Scientist: The target is a polymerase beta nucleotidyltransferase domain-containing protein.

Target sequence: MEMIKNREFDEILSDFAKNENAKIFIFGSRARGDNYPASDIDIGILFEPGSADARFKISLIKEKFENSNIPQKVDVVNLNEVSENFKSEIMRDAVPWKG

Starting binder: VSAEELERMLRDLYELLEFKAKRFDRGELSEEDMKRFVKIFEEYRAYLEDWYRQFRGNEEIARAIEALMAMIDDLYERIKAALAQ

Structure prediction before any mutation:
């Protein structure tokens, strides 16, 4: 699977990973490898138990992507708040993001 | 939320608002962007109000929250005025 090659993308996720007790995944077409270059980037975030203000943190990282020069639409999903069925679908193909 | 974690989030929010304000001043925000920000803005304001009550005993954090609420209020009013035109 080819990873997203964008310095600003990597910087935003690296800063998040350094400061949050969470696991980051790429999912969707990019994780499966059937994406186009312009395809959306689908990110799943799984917070550790006891994390506070997850909704605010998700909103903030979404806005960081919106303010960036990343040309693709970046979708961020809180994996702690989706249905178990949707989480299972996501995790079937998800790939850990490793900075 | 710990004070350390909140300080980090407040810095991130400040940078985001400053960048958004600059883009607004340069005419770089689309109508869709401005409408989206107005919605997000109300959520951020509510979080800041709750944190302000929670952290009022921490003078440094309380002052930072007050500054951010003022920045949000100013940008919110300017964006709403632009959308009304």
């Amino acid at each position: 699977m080819e990873m997203i090659k964008n310095r600003e993308f990597d910087e935003i996720l690296s800063d998040f990973a350094k400061n949050e007790n969470a696991k980051i995944f790429i999912f969707g077409s990019r994780a499966r490898g059937d994406n186009y270059p312009a395809s959306d980037i689908d990110i799943g975030i799984l917070f550790e138990p006891g994390s506070a203000d997850a909704r605010f943190k998700i909103s903030l990282i979404k806005e960081k992507f919106e303010n960036s020069n990343i040309p693709q639409k970046v979708d961020v999903v809180n994996l702690n708040e989706v249905s178990e069925n949707f989480k299972s679908e996501i995790m079937r193909d998800a790939v850990p993001w490793k900075g | 939320v710990s004070a350390e974690e909140l300080e980090r989030m407040l810095r991130d929010l400040y940078e985001l608002l400053e960048f958004k304000a600059k883009r607004f001043d340069r005419g770089e925000l689309s109508e869709e962007d401005m409408k989206r920000f107005v919605k997000i803005f109300e959520e951020y304001r509510a979080y800041l109000e709750d944190w302000y009550r929670q952290f009022r005993g921490n003078e440094e954090i309380a002052r930072a929250i007050e500054a951010l609420m003022a920045m949000i209020d100013d940008l919110y009013e300017r964006i709403k005025a632009a959308l009304a035109q």

All structures and binding changes here are computed, not measured.

What does L13Y do in the binder's first helix?

Colleague: Computed binding goes down. Leucine only grazes the target's F56 and L60, while tyrosine rests against both. However, the binder loses K20's hydrogen bond to target N67 and the contacts of R36 and I40 with target E63. The hydroxyl may be poorly suited to such nonpolar neighbours.

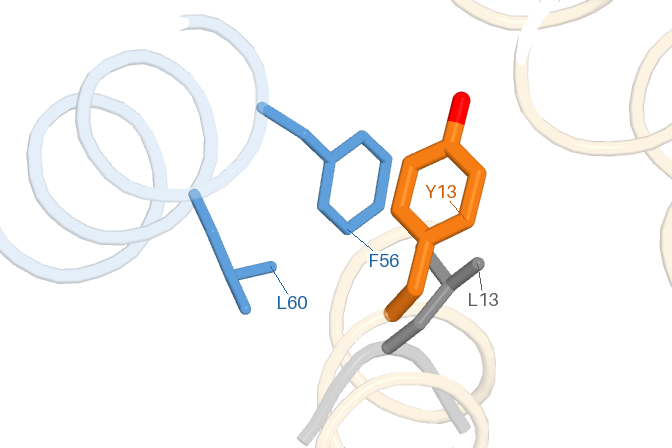
L13Y beside target F56 and L60, with the old side chain gray, the new one orange and target residues blue. The close-ups each come from a single predicted structure, whose polar contacts are dashed; only those that persist from model to model count as bonds in the text.

Scientist: What about L13I+F19M+K20A, all in that helix?

Colleague: This variant is predicted to bind worse than the start. Isoleucine meets target F56, and methionine keeps phenylalanine's contact with target N67. Alanine gives up lysine's salt bridge to target E63 and hydrogen bond to N67. That is a plausible cost, though the three edits cannot be separated.

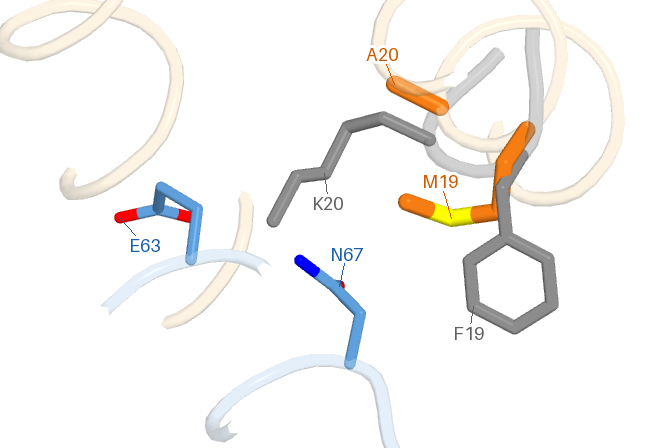
K20A and F19M with target E63 and N67.

Scientist: And L13F alone?

Colleague: It ranks about level with the start, which remains the best design so far. The ring lies against target F56 and L60, and the same contacts disappear elsewhere as with tyrosine. The contacts therefore don't explain why the two rings fare differently, but a penalty for burying tyrosine's hydroxyl could.

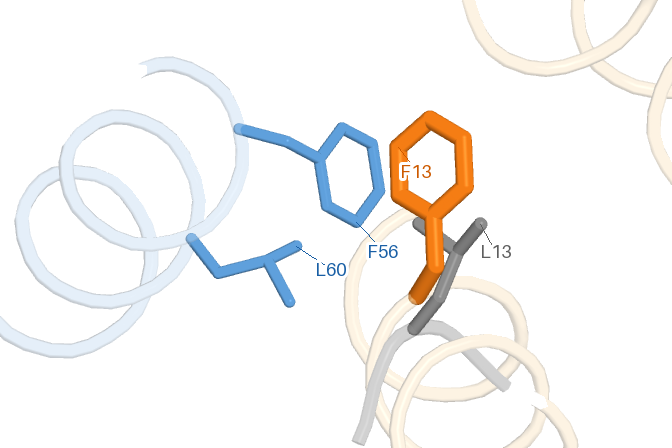
L13F with target F56 and L60.

Scientist: How does M9Y+L16Y+Y47H fare, across the first two helices?

Colleague: It ranks far lower, and its placement on the target is uncertain. In the starting binder, M9 touches target F56 and K57, L16 touches target E63, and Y47 covers target D53 and F56. Two bulky tyrosines might crowd this face, but there are no reliable new contacts to confirm that.

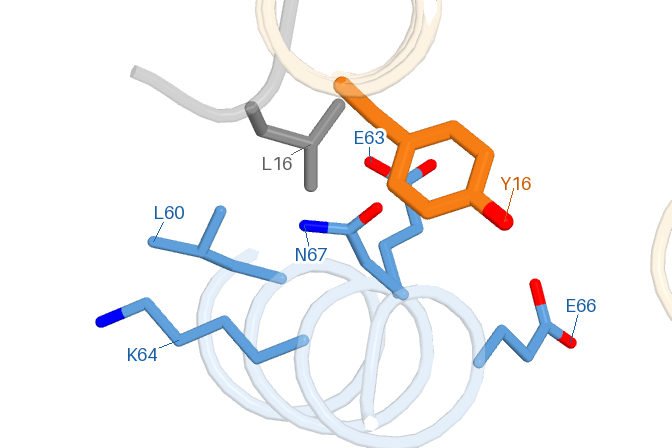
L16Y with target L60, E63, K64, E66 and N67.

Scientist: What happens with R36Y+Y44P+Y47W in the second helix?

Colleague: Computed binding drops sharply, leaving no dependable bound arrangement. Tyrosine cannot replace arginine's salt bridges to target E63 and E66. Proline removes a ring that meets target F56 and S59, and tends to break helices, while tryptophan adds bulk near target D53. Any of these could contribute.

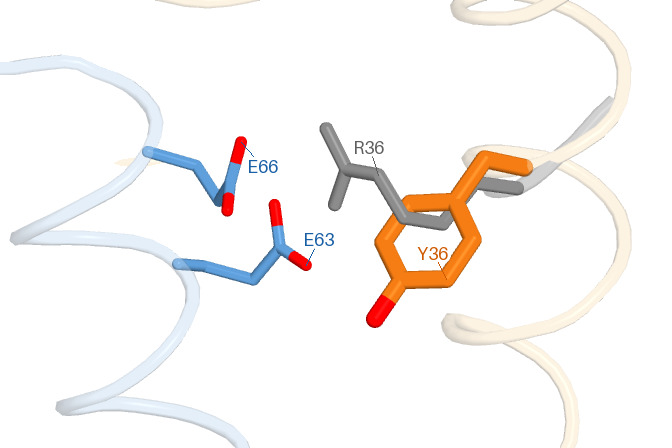
R36Y laid onto the earlier design's pose, with target E63 and E66.

Scientist: And E5L+R8K+K20W, along the first helix?

Colleague: This is expected to be a much weaker binder, and how it would sit is unclear. Originally, binder E5 pairs with target K57, R8 hydrogen-bonds to target N19, and K20 links to target E63 and N67. Replacing two charged partners with hydrophobic side chains probably suits these polar sites poorly.

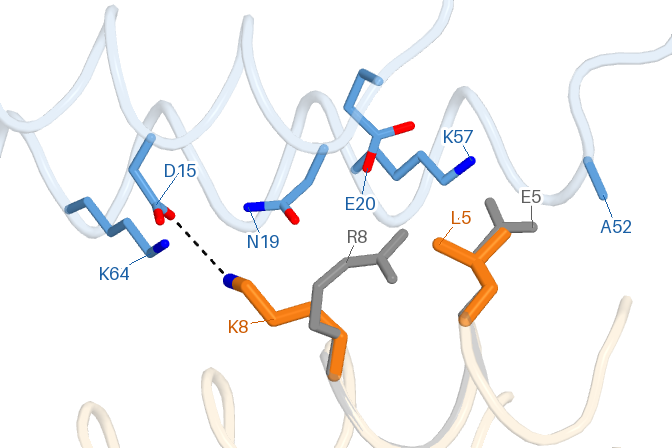
R8K and E5L with target D15, N19, E20, A52, K57 and K64.

Scientist: What does E43F do in the second helix?

Colleague: Computed binding goes up, making this the best design so far. The glutamate has no lasting contact with the target, whereas phenylalanine reaches its R55, F56 and S59. The ring probably extends the buried surface around target F56, enough to outweigh the loss of binder K20's hydrogen bond to target N67.

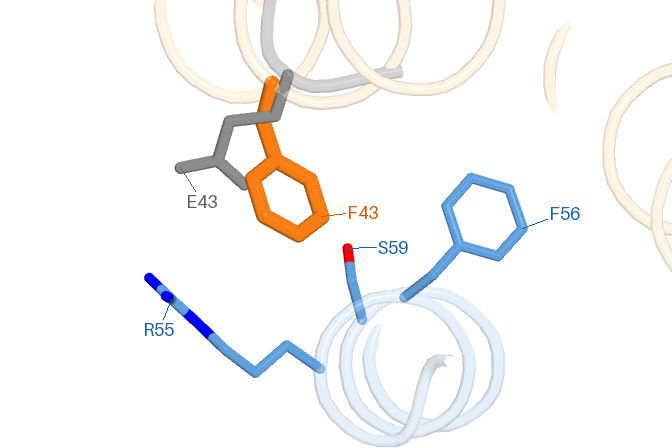
E43F with target R55, F56 and S59.

Scientist: With E43F carried forward, what about neighbouring Y44F?

Colleague: Predicted binding is essentially unchanged, so the edit is not kept. Tyrosine touches target F56 and S59 and hydrogen-bonds to the serine. Phenylalanine loses that bond but also meets target L60 and E63, so wider packing may offset the missing hydroxyl.

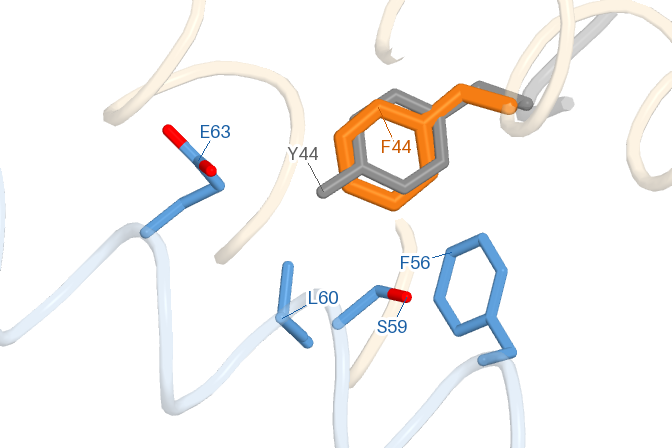
Y44F with target F56, S59, L60 and E63.

Scientist: And L16V in the first helix?

Colleague: It is predicted to bind better and is carried forward. Leucine lies against target L60, E63 and K64. Valine keeps the first two, and a backbone hydrogen bond forms with target N67. Binder K20 regains its bond to that asparagine, and Y44 gains one to the backbone of target S59. The shorter side chain may let the helices settle together more comfortably.

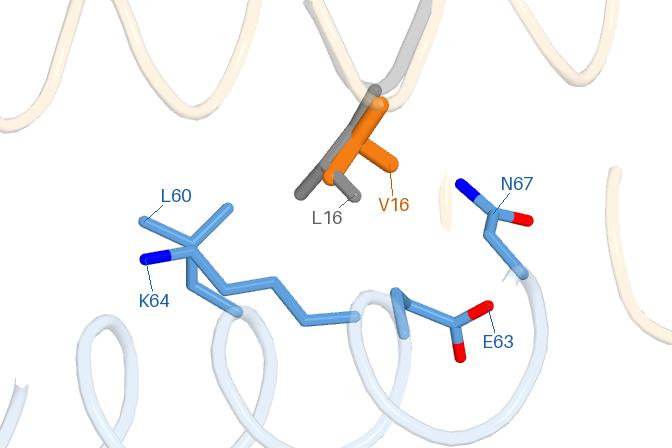
L16V with target L60, E63, K64 and N67.

Scientist: How does L13F do on top of E43F+L16V?

Colleague: The ranking hardly moves, and leucine stays. Here it already sits against target F56 and L60, so the ring finds no new partner. Polar contacts appear elsewhere, including binder R8 with target E20, while binder M9, D12 and K20 each lose some packing. These shifts may cancel.

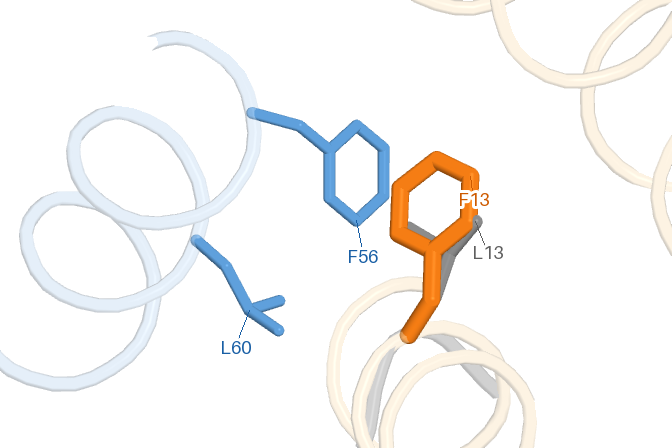
L13F beside target F56 and L60.

Scientist: What about M9L+Y44F+M71L, one edit in each helix?

Colleague: The variant ranks higher and becomes the best design so far. Binder L9 keeps methionine's contacts with target F56 and K57. F44 trades hydrogen bonding to target S59 for added packing against target L60 and E63. Position 71 stays clear of the target either way. Binder R8 also pairs with target E20, and Y47 hydrogen-bonds to target D53. Since Y44F alone is neutral in an earlier design, no single edit can take the credit.

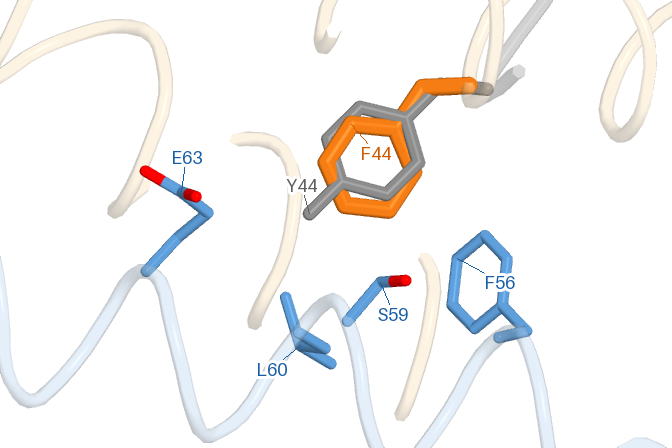
Y44F among target F56, S59, L60 and E63.

Scientist: With those three kept, what does D12E do in the first helix?

Colleague: Computed binding holds steady, and aspartate stays. Both acids touch target L60 and form a salt bridge with target K64. Glutamate avoids aspartate's close approach to the negatively charged target D15, without evident benefit. Either length seems to serve.

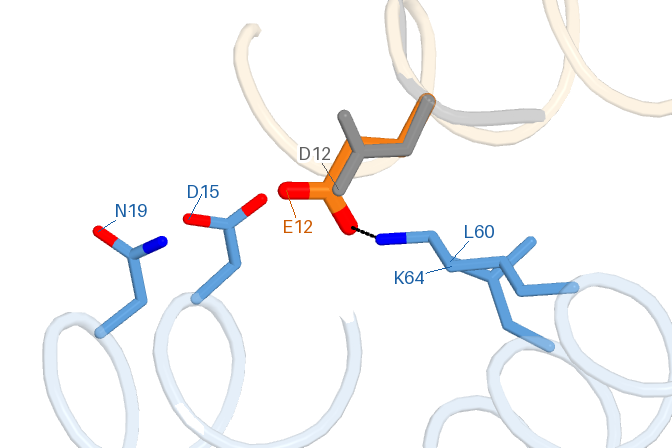
D12E with target D15, N19, L60 and K64.

Scientist: And L13F in this design?

Colleague: It ranks about the same and is not adopted. Either side chain contacts target F56 and L60, but with the ring, binder L9 leaves target F56 and K20 loses packing against target E63 and N67. The extra bulk appears to offer no net gain.

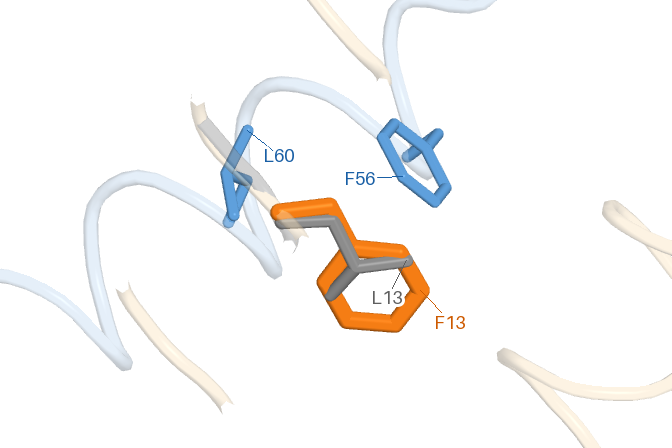
L13F next to target F56 and L60.

Scientist: What about E5Q, near the binder's amino terminus?

Colleague: There is little change in predicted binding, so glutamate remains. It pairs with target K57 but also sits near the like charge of target E20. Glutamine only brushes those residues and target N19. Removing an attraction and a repulsion together may be an even trade.

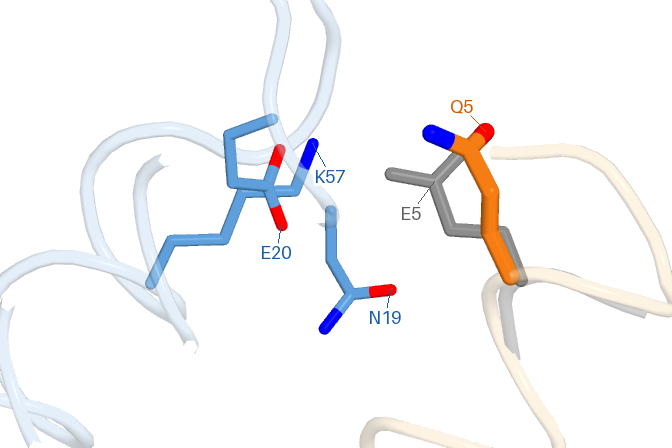
E5Q with target N19, E20 and K57.

Scientist: How does V16I+F19W+I40Y fare, across the first two helices?

Colleague: It is predicted to bind far worse. Isoleucine at 16 touches target L60 and E63 but lacks the backbone bond to target N67, which tryptophan still contacts. Tyrosine at 40 loses the packing against target E63, and binder R36 loses its salt bridge there. Enlarging three side chains together may disturb the fit at this end.

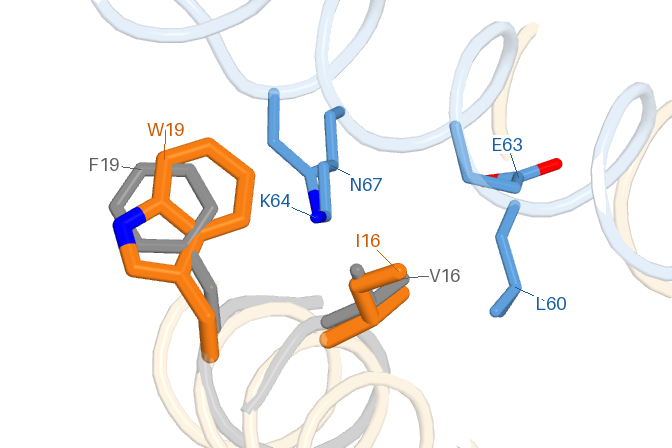
V16I and F19W with target L60, E63, K64 and N67.

Scientist: And F44L on its own, in the second helix?

Colleague: That is expected to be a weaker binder. Phenylalanine spans target F56, S59, L60 and E63, while leucine reaches only F56. Binder R36 also loses its salt bridge to target E63. Being hydrophobic is apparently not enough here, and the ring's reach seems to matter.

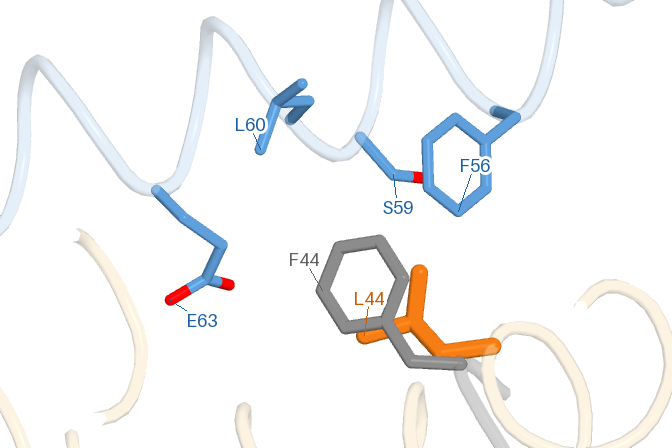
F44L with target F56, S59, L60 and E63.

Scientist: What about the same edit next door, F43L?

Colleague: Computed binding is about the same, and phenylalanine is retained. Leucine keeps the contact with target R55 but not those with F56 and S59. This tempers the earlier reading of E43F: covering target R55, or simply removing the glutamate, may matter more than a ring against target F56.

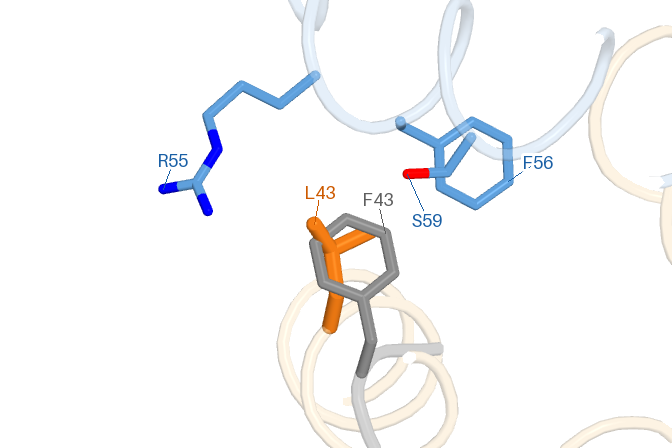
F43L with target R55, F56 and S59.

Scientist: What does D12M+I40L+F44P do?

Colleague: It ranks far below the best design so far. Methionine still touches target L60 but cannot form the salt bridge to K64. Leucine at 40 loses target E63, and proline merely skims target F56. Binder K20 also loses its hold on target N67. Proline may distort the second helix, although neither variant containing it isolates that effect.

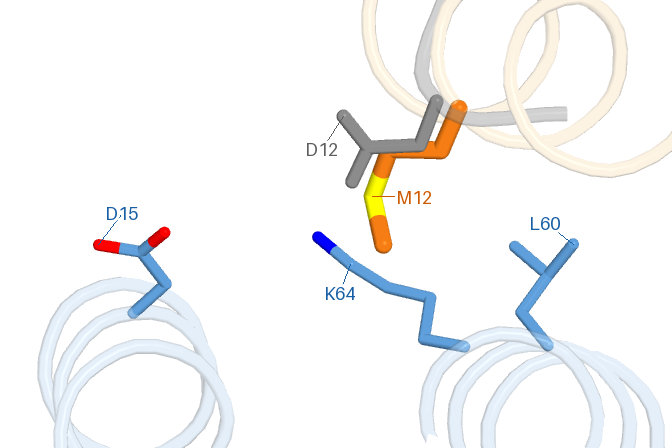
D12M with target D15, L60 and K64.

Scientist: And E5M+F44Y+Y47E?

Colleague: Computed binding goes down steeply. Methionine touches target K57 without the salt bridge, and tyrosine at 44 regains its bond to target S59 but loses L60. Glutamate at 47 still meets target F56, yet puts a negative charge beside target D53, where tyrosine offers packing and a hydrogen bond. That repulsion is a likely contributor, since E5Q and Y44F are each neutral alone, but it is not isolated.

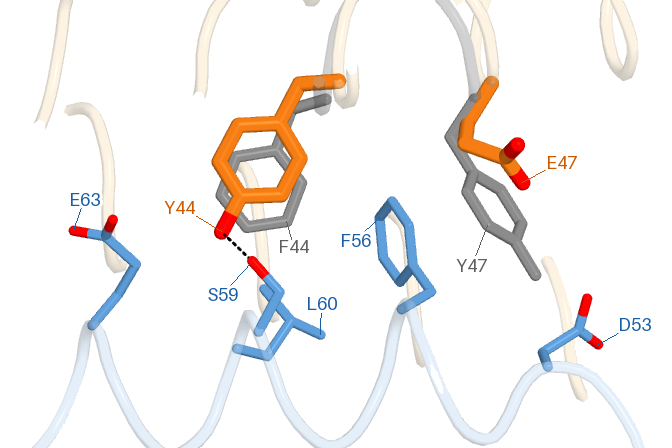
F44Y and Y47E with target D53, F56, S59, L60 and E63.

Scientist: Which design is best overall?

Colleague: The one carrying M9L+L16V+E43F+Y44F+M71L. It is predicted to bind far better than the start, with a confidently modelled interface.

Its sequence: VSAEELERLLRDLYEVLEFKAKRFDRGELSEEDMKRFVKIFEFFRAYLEDWYRQFRGNEEIARAIEALMALIDDLYERIKAALAQ

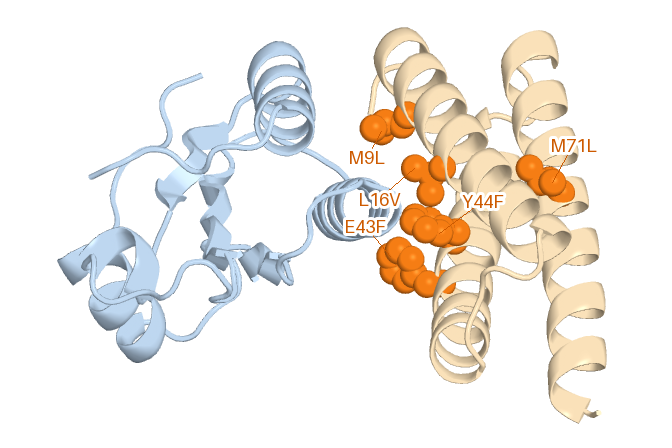
The whole final complex, with the target pale blue, the binder pale orange and side chains that differ from the start as orange spheres.

Scientist: What does this target want from a binder?

Colleague: The predictions favor a hydrophobic face over the target's F56 and L60 patch, supplied by binder L9, L13, F43, F44, Y47 and W51. Position 44 does better with an aromatic ring than with leucine, 43 accepts either phenylalanine or leucine, and 13 gains nothing from extra bulk. At 16, compact valine is preferred to leucine, while binder F19 and I40 cover target N67 and E63, respectively.

Around that face, the favored designs keep complementary polar partners: an acid at binder 12 for target K64, lysine at 20 for target E63 and N67, arginine at 36 for target E63 and E66, and tyrosine at 47 for target D53. Binder R8 meets target N19 and E20, while the charge at 5 seems dispensable.

Single edits argue against tyrosine at 13 and leucine at 44. With less certainty, because the edits come in groups, the predictions also disfavor proline in the second helix, an acid facing target D53, stripping away the salt bridges, and enlarging several side chains around target E63 and N67.